An arginine projecting from a helix of the target, methylated-DNA-(protein)-cysteine S-methyltransferase, formed the centre of this site. The starting design, an 84-residue minibinder, surrounded it with nonpolar side chains and paired its charge with an aspartate.

Target sequence: MDHEFGEPTSTTDRKLCMNDHAPLSPPGADAETRRTAVYLVMSQIPPGKVVSYGELAAMAGLGRAARWVGRLMSQLPDDTSLPWHRVIAAGGRLSLPAGTAAGHEQRMRLRAEGLTIVNDRVDMRRHGWHSTELNG

Starting binder sequence: MNFEEVKSLIKKYPDPVLEYMKNGSFSALEKEGLTEETAKEILSQLDEILEDESFYDVPFSDEDDNIFIALRFILNDFKKKQSQ

Co-folded model of the target and the binder:
């Protein structure tokens, strides 16, 4: 039996009455849908603010997909207009070393936006973006 | 590659990764045998794992997530350096 017609038939089933776990992006969403969701949230990060890979994933509805978002960042074209410099590691850490071209560019852009970088870290209390009221 | 193999891979390179993060040097990684071919293979295996939706449900600590993401950046940067 050929598998040429074996397509998945399952889809997103049910939304919940309680608005706690909106499964728009979870299992069943293809990679392009997930990528688009991340790009949309990423484009909204204001100048002078940063998010971690995990926060960006959560805002995009992907749960704890920090590692997946990190891959996505590494695949961005060099001339992208997306604010990749505003996406950093948890704890405010800059994963790109200052001695590399990308690391230098990231630091230059963040400093131009008013961020202070000390020991390759940004103060997440001051510059972390929490566009959704996590408590409300 | 499965989740346990990913964790073992991360632990294989702690000191060489720290050297890269400090100064951008690949010297210790090359001494451990990292080549362009090895970097491509590791990246391909990591990308296959990231395509597996069940991997999203596996909890990592913030530290492990940061190391995983840094390792991917390091391997991509190493690959670019070799193609100069």
């Amino acid at each position: 039996m050929d598998h040429e017609f074996g397509e998945p038939t399952s889809t997103t089933d049910r939304k919940l009455c309680m608005n706690d776990h909106a499964p728009l992006s979870p299992p069943g969403a293809d990679a392009e849908t997930r990528r688009t969701a991340v790009y949309l949230v990423m484009s909204q990060i204001p100048p002078g603010k940063v998010v971690s890979y995990g926060e960006l994933a959560a805002m995009a509805g992907l749960g704890r997909a920090a590692r997946w978002v990190g891959r996505l960042m590494s695949q961005l074209p060099d001339d992208t207009s997306l604010p990749w410099h505003r996406v950093i590691a948890a704890g405010g850490r800059l994963s790109l070393p200052a001695g590399t071209a990308a690391g230098h560019e990231q630091r230059m852009r963040l400093r131009a936006e008013g961020l202070t970088i000390v020991n390759d870290r940004v103060d997440m209390r001051r510059h972390g973006w929490h566009s959704t009221e996590l408590n409300g | 590659m499965n989740f346990e193999e990913v964790k073992s891979l991360i632990k294989k390179y702690p000191d060489p990764v720290l050297e890269y993060m400090k100064n951008g040097s690949f010297s210790a990684l090359e001494k451990e045998g990292l080549t362009e071919e090895t970097a491509k293979e590791i990246l391909s295996q990591l990308d296959e794992i990231l395509e597996d939706e069940s991997f999203y449900d596996v909890p990592f600590s913030d530290e492990d997530d940061n190391i995983f993401i840094a390792l991917r950046f390091i391997l991509n940067d190493f690959k670019k350096k070799q193609s100069q």

All structures and binding effects described here were computed, and experiments might show otherwise.

## Trial 1: Leu50

Consider leucine 50 to valine, which left predicted binding about the same. In the binder's third helix, Leu50 lay against the target's Arg67 (the central arginine), Trp68 and Arg71. The shorter valine reached only Arg71, and binder Tyr56 and Phe73 also lost contacts, at no evident cost. The starting design remained the current lead.

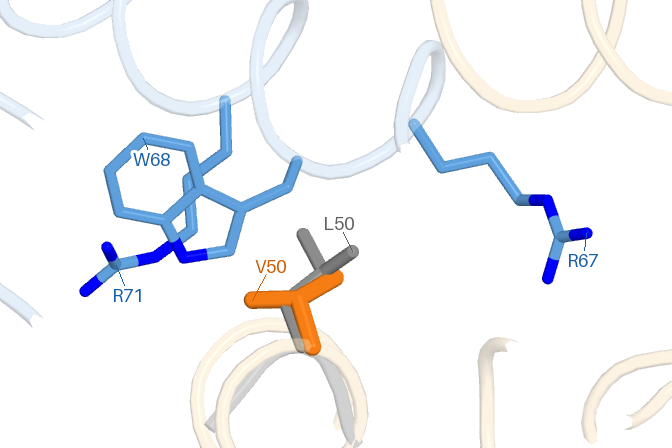
Leucine 50 to valine beside target Arg67, Trp68 and Arg71, with the old side chain gray, the new one orange and target residues blue. These views use one predicted model apiece and draw its polar contacts as dashes; the description keeps to bonds found in a majority of the models.

## Trial 2: Asn76

Asparagine 76 to isoleucine was predicted to enhance affinity, and the variant became the current lead. Both side chains, on the binder's fourth helix, only grazed target Ser74, so contacts did not explain the gain. Isoleucine may have suited the helix better.

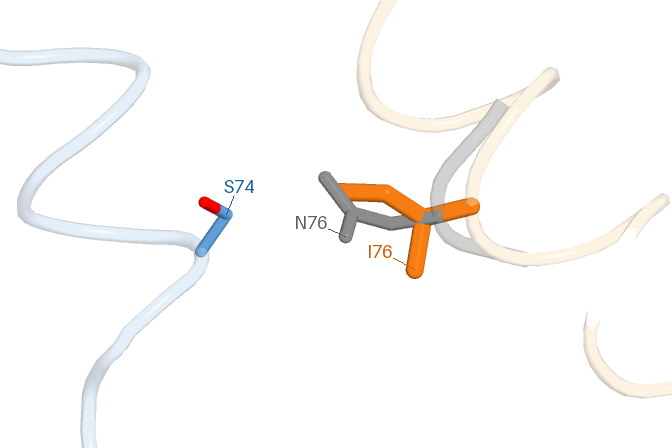
Asparagine 76 to isoleucine near target Ser74.

## Trial 3: Asp65

Aspartate 65 to proline, applied to the current lead, yielded a far looser binder in the prediction. From the fourth helix, the aspartate had touched target Ala66 and formed a salt bridge with Arg67. The variant could not be placed reliably. Proline removed the charge and may also have distorted the backbone.

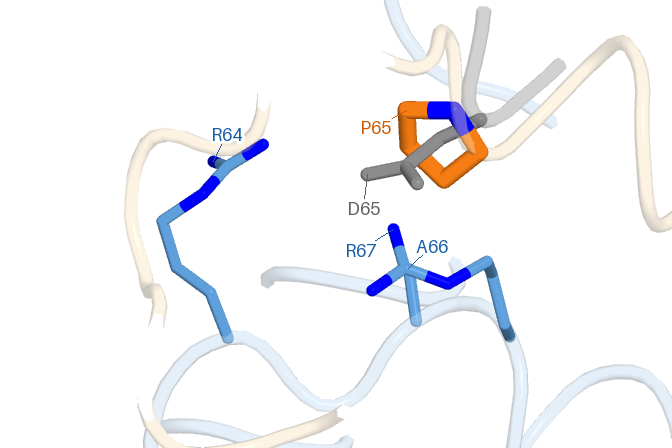
Aspartate 65 to proline, laid onto the earlier design's pose, with target Arg64, Ala66 and Arg67.

## Trial 4: Ile69

The verdict on isoleucine 69 to phenylalanine was much poorer predicted binding. This fourth-helix isoleucine had nestled among target Tyr53, Ala66, Arg67 and Gly70. No dependable arrangement emerged with phenylalanine, whose rigid ring was probably too large for the space over the glycine.

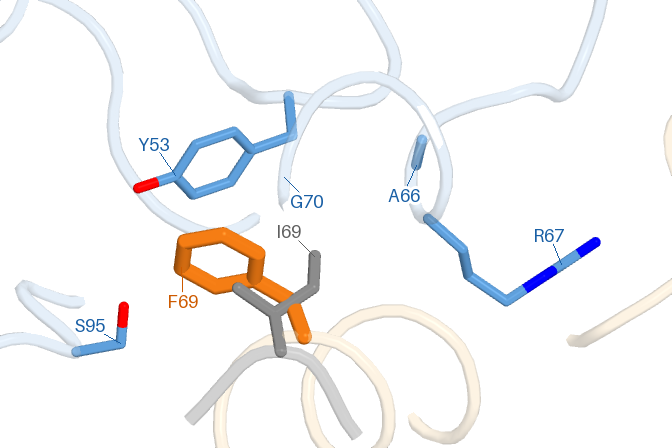
Isoleucine 69 to phenylalanine among target Tyr53, Ala66, Arg67 and Gly70.

## Trial 5: Asp77

The aspartate 77 to glutamine variant showed essentially unchanged binding in the model. The aspartate, on the fourth helix, only brushed target Thr100, and glutamine made no lasting contact, so there was apparently little to lose.

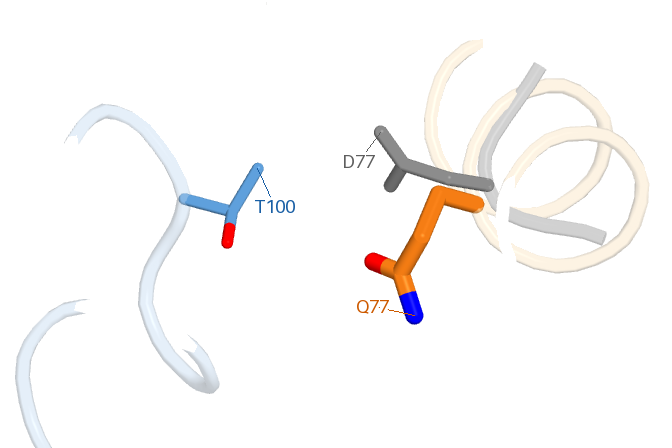
Aspartate 77 to glutamine near target Thr100.

## Trial 6: Phe55

What phenylalanine 55 to glutamate produced was nearly unaltered predicted binding. This loop residue had rested on target Arg67 and hydrogen-bonded to it through the backbone. Glutamate scarcely reached the arginine despite its complementary charge, but binder Tyr56 gained a hydrogen bond to target Arg34, perhaps compensating.

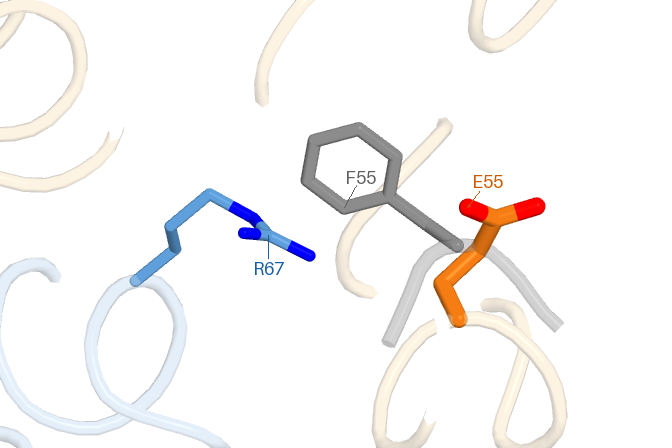
Phenylalanine 55 to glutamate beside target Arg67.

## Trial 7: Glu53

Consider next glutamate 53 to tyrosine, which had little effect on computed binding. The binder's loop traded a salt bridge with target Arg34 for a hydrogen bond to it and added packing against Pro26 and Pro27. Binder Asp47 gained a backbone hydrogen bond to target Arg71, while binder Val58 lost its own to Arg67. The exchanges seemed to cancel.

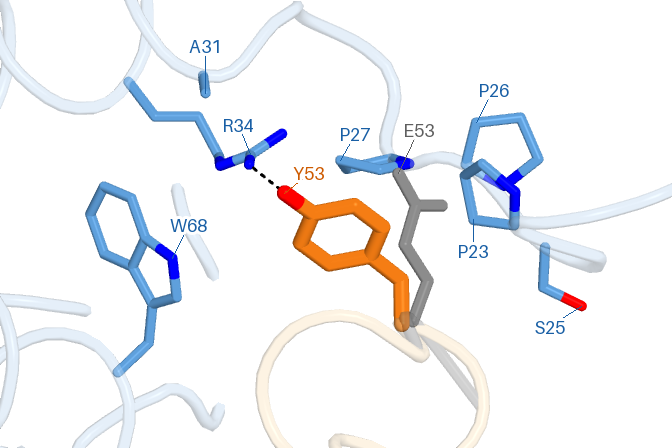
Glutamate 53 to tyrosine near target Pro26, Pro27 and Arg34, with the old binder laid onto the new pose.

## Trial 8: Asp65

Aspartate 65 to glutamate was predicted to reduce affinity. The salt bridge with target Arg67 survived, but the longer side chain leaned on that arginine instead of Ala66. Charge alone was apparently insufficient, and aspartate's shorter reach probably fitted better.

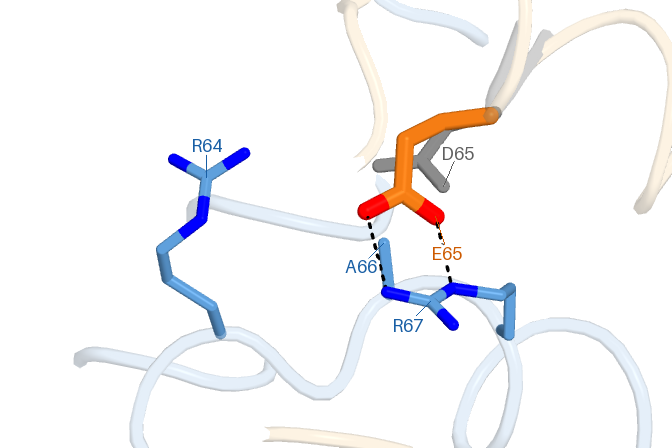
Aspartate 65 to glutamate with target Arg64, Ala66 and Arg67.

## Trial 9: Glu51

Glutamate 51 to glutamine yielded a binder predicted to be roughly equivalent to the current lead. The neutral amide gave up a third-helix salt bridge with target Arg71, while binder Tyr20 gained contact with target Thr100. The bridge may have been worth little, as is common where water competes for the charges.

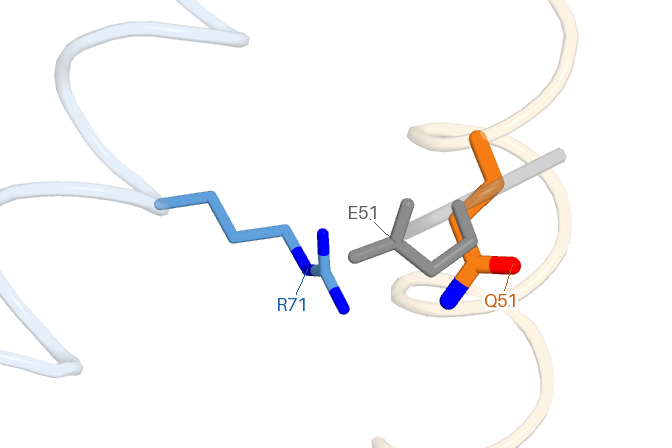
Glutamate 51 to glutamine beside target Arg71.

## Trial 10: Phe68

For phenylalanine 68 to aspartate, the upshot was far poorer predicted binding. The ring, on the fourth helix, had lain against target Arg67, and without it the model found no convincing complex. A small carboxylate apparently could not replace a broad aromatic surface, even beside a positive charge.

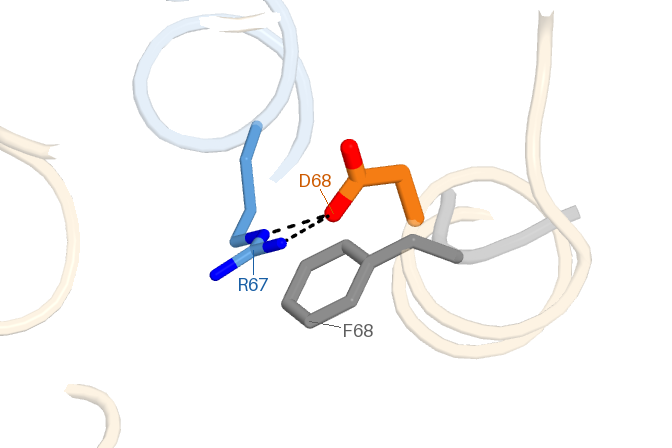
Phenylalanine 68 to aspartate beside target Arg67.

## Trial 11: Phe73

The phenylalanine 73 to proline variant showed much poorer modelled binding. The ring had covered target Ser74 and Leu96, which proline hardly reached. Binder Asn66 also lost its packing against target Ala90, although binder Tyr20 picked up target Thr100. Lost bulk and proline's disruption of the fourth helix could both have contributed.

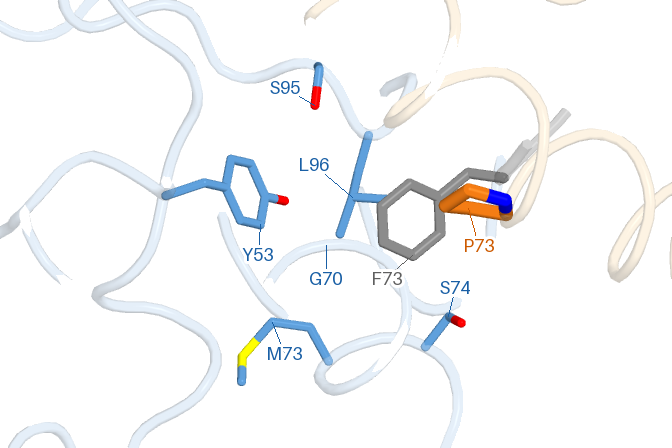
Phenylalanine 73 to proline with target Met73, Ser74, Ser95 and Leu96.

## Trial 12: Ser54

What serine 54 to glutamate produced was tighter predicted binding, and the mutation joined Ile76 in the current lead. Neither side chain held a steady contact with the target, but the surrounding loop changed. Its Tyr56 gained packing and a hydrogen bond with target Arg34, its Asp57 met target Ala65, and its Phe55 stopped packing against Arg67. The benefit may have come from this adjustment or from added negative charge near an arginine-rich surface.

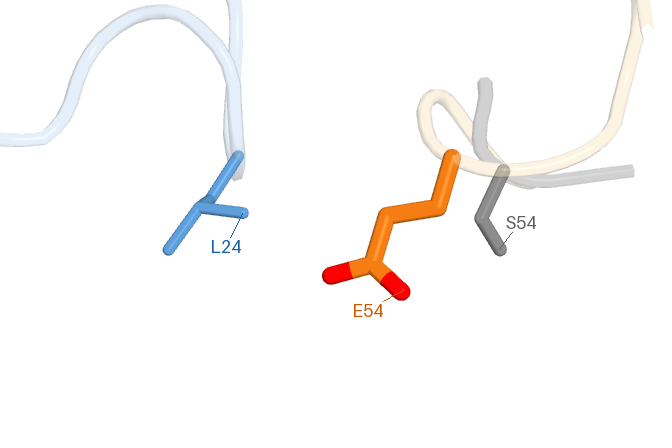
Serine 54 to glutamate with target Leu24.

## Trial 13: Asp77

Consider aspartate 77 to glutamine on this new background, where it again left predicted binding about the same. As before, only a glancing contact with target Thr100 disappeared, and the current lead kept its aspartate.

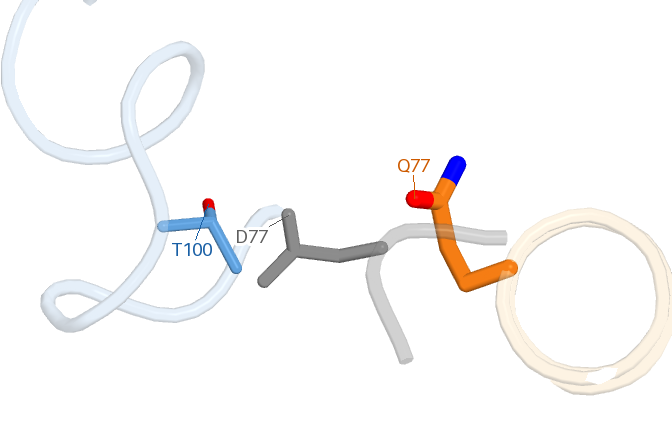
Aspartate 77 to glutamine beside target Thr100.

## Trial 14: Leu50

Leucine 50 to valine, also repeated, was approximately neutral for predicted affinity. This time valine kept contact with target Arg67, Trp68 and Arg71, although binder Tyr56 lost its hydrogen bond to target Arg34. The smaller aliphatic residue seemed adequate but was not carried forward.

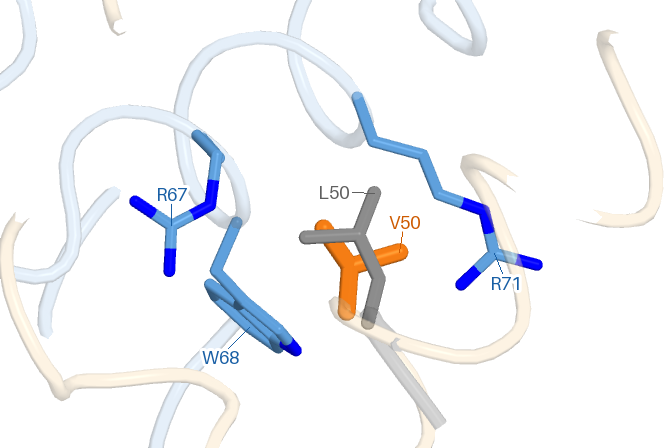
Leucine 50 to valine among target Arg67, Trp68 and Arg71.

## Trial 15: Leu50

Leucine 50 to tryptophan yielded a binder expected to be far looser than the current lead. The indole touched target Trp68 and Arg71 but lost Arg67, and the binder shifted. Its loop lost a hydrogen bond to target Arg34 and packing against Arg64 and Ala65, while binder Phe55 and Phe73 gained contacts. A site that accepted valine apparently lacked room for tryptophan.

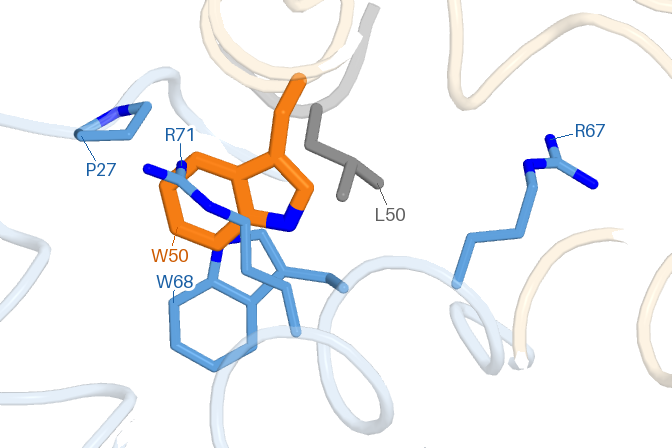
Leucine 50 to tryptophan with target Pro27, Arg67, Trp68 and Arg71.

## Trial 16: Asn66

The verdict on asparagine 66 to phenylalanine was improved predicted binding, and the mutation was kept. The fourth-helix asparagine had touched target Ala89 and hydrogen-bonded to the backbone of Ala90. Phenylalanine gave up that bond but spread across Ala89, Arg93 and Ser95. Binder Glu63 gained a salt bridge with Arg93, while binder Asp65 lost contact with target Ala66. Broader packing and the new ion pair plausibly outweighed the losses.

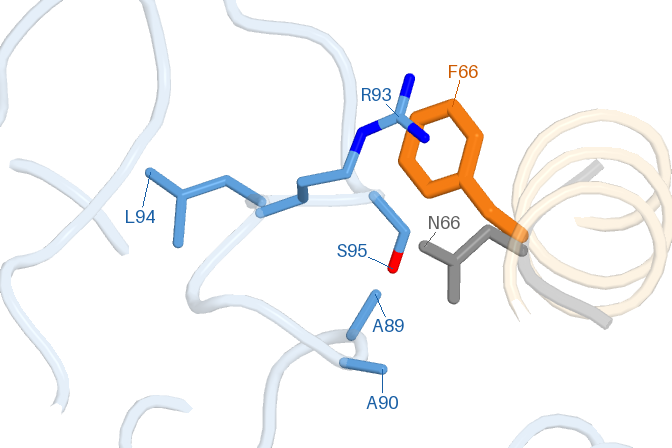
Asparagine 66 to phenylalanine with target Ala89, Ala90, Arg93 and Ser95.

## The resulting design

The best design combined asparagine 76 to isoleucine, serine 54 to glutamate and asparagine 66 to phenylalanine. Its predicted binding was far better than that of the starting design, and its interface was modelled with confidence.

Final binder sequence: MNFEEVKSLIKKYPDPVLEYMKNGSFSALEKEGLTEETAKEILSQLDEILEDEEFYDVPFSDEDDFIFIALRFILIDFKKKQSQ

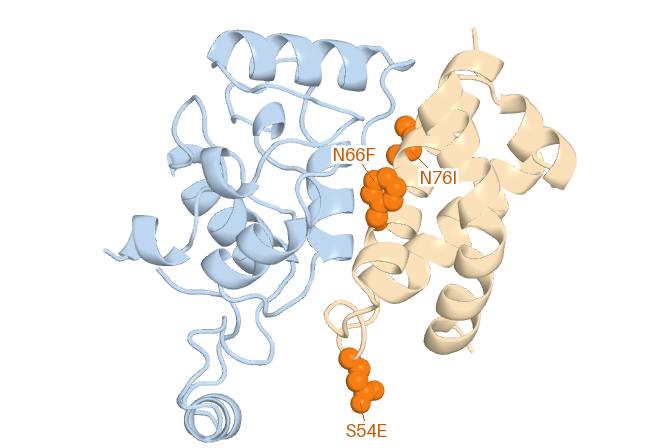
The whole final complex, with the target pale blue, the binder pale orange and the side chains that differ from the start as orange spheres.

The predictions favored a binder that enclosed target Arg67 with a short acid at position 65, an aromatic ring at 68 and a compact, branched side chain at 69. They also favored a modest aliphatic residue at binder position 50, and phenylalanines at 66 and 73 against the target loop spanning Ala89 to Leu96. Glutamate at 54 and isoleucine at 76 helped without firm contacts of their own, while positions 51, 53, 55 and 77 tolerated the replacements tried. The changes to avoid, by these predictions, were proline in the fourth helix, large rings at 50 or 69, a longer acid at 65 and aspartate in place of the ring at 68.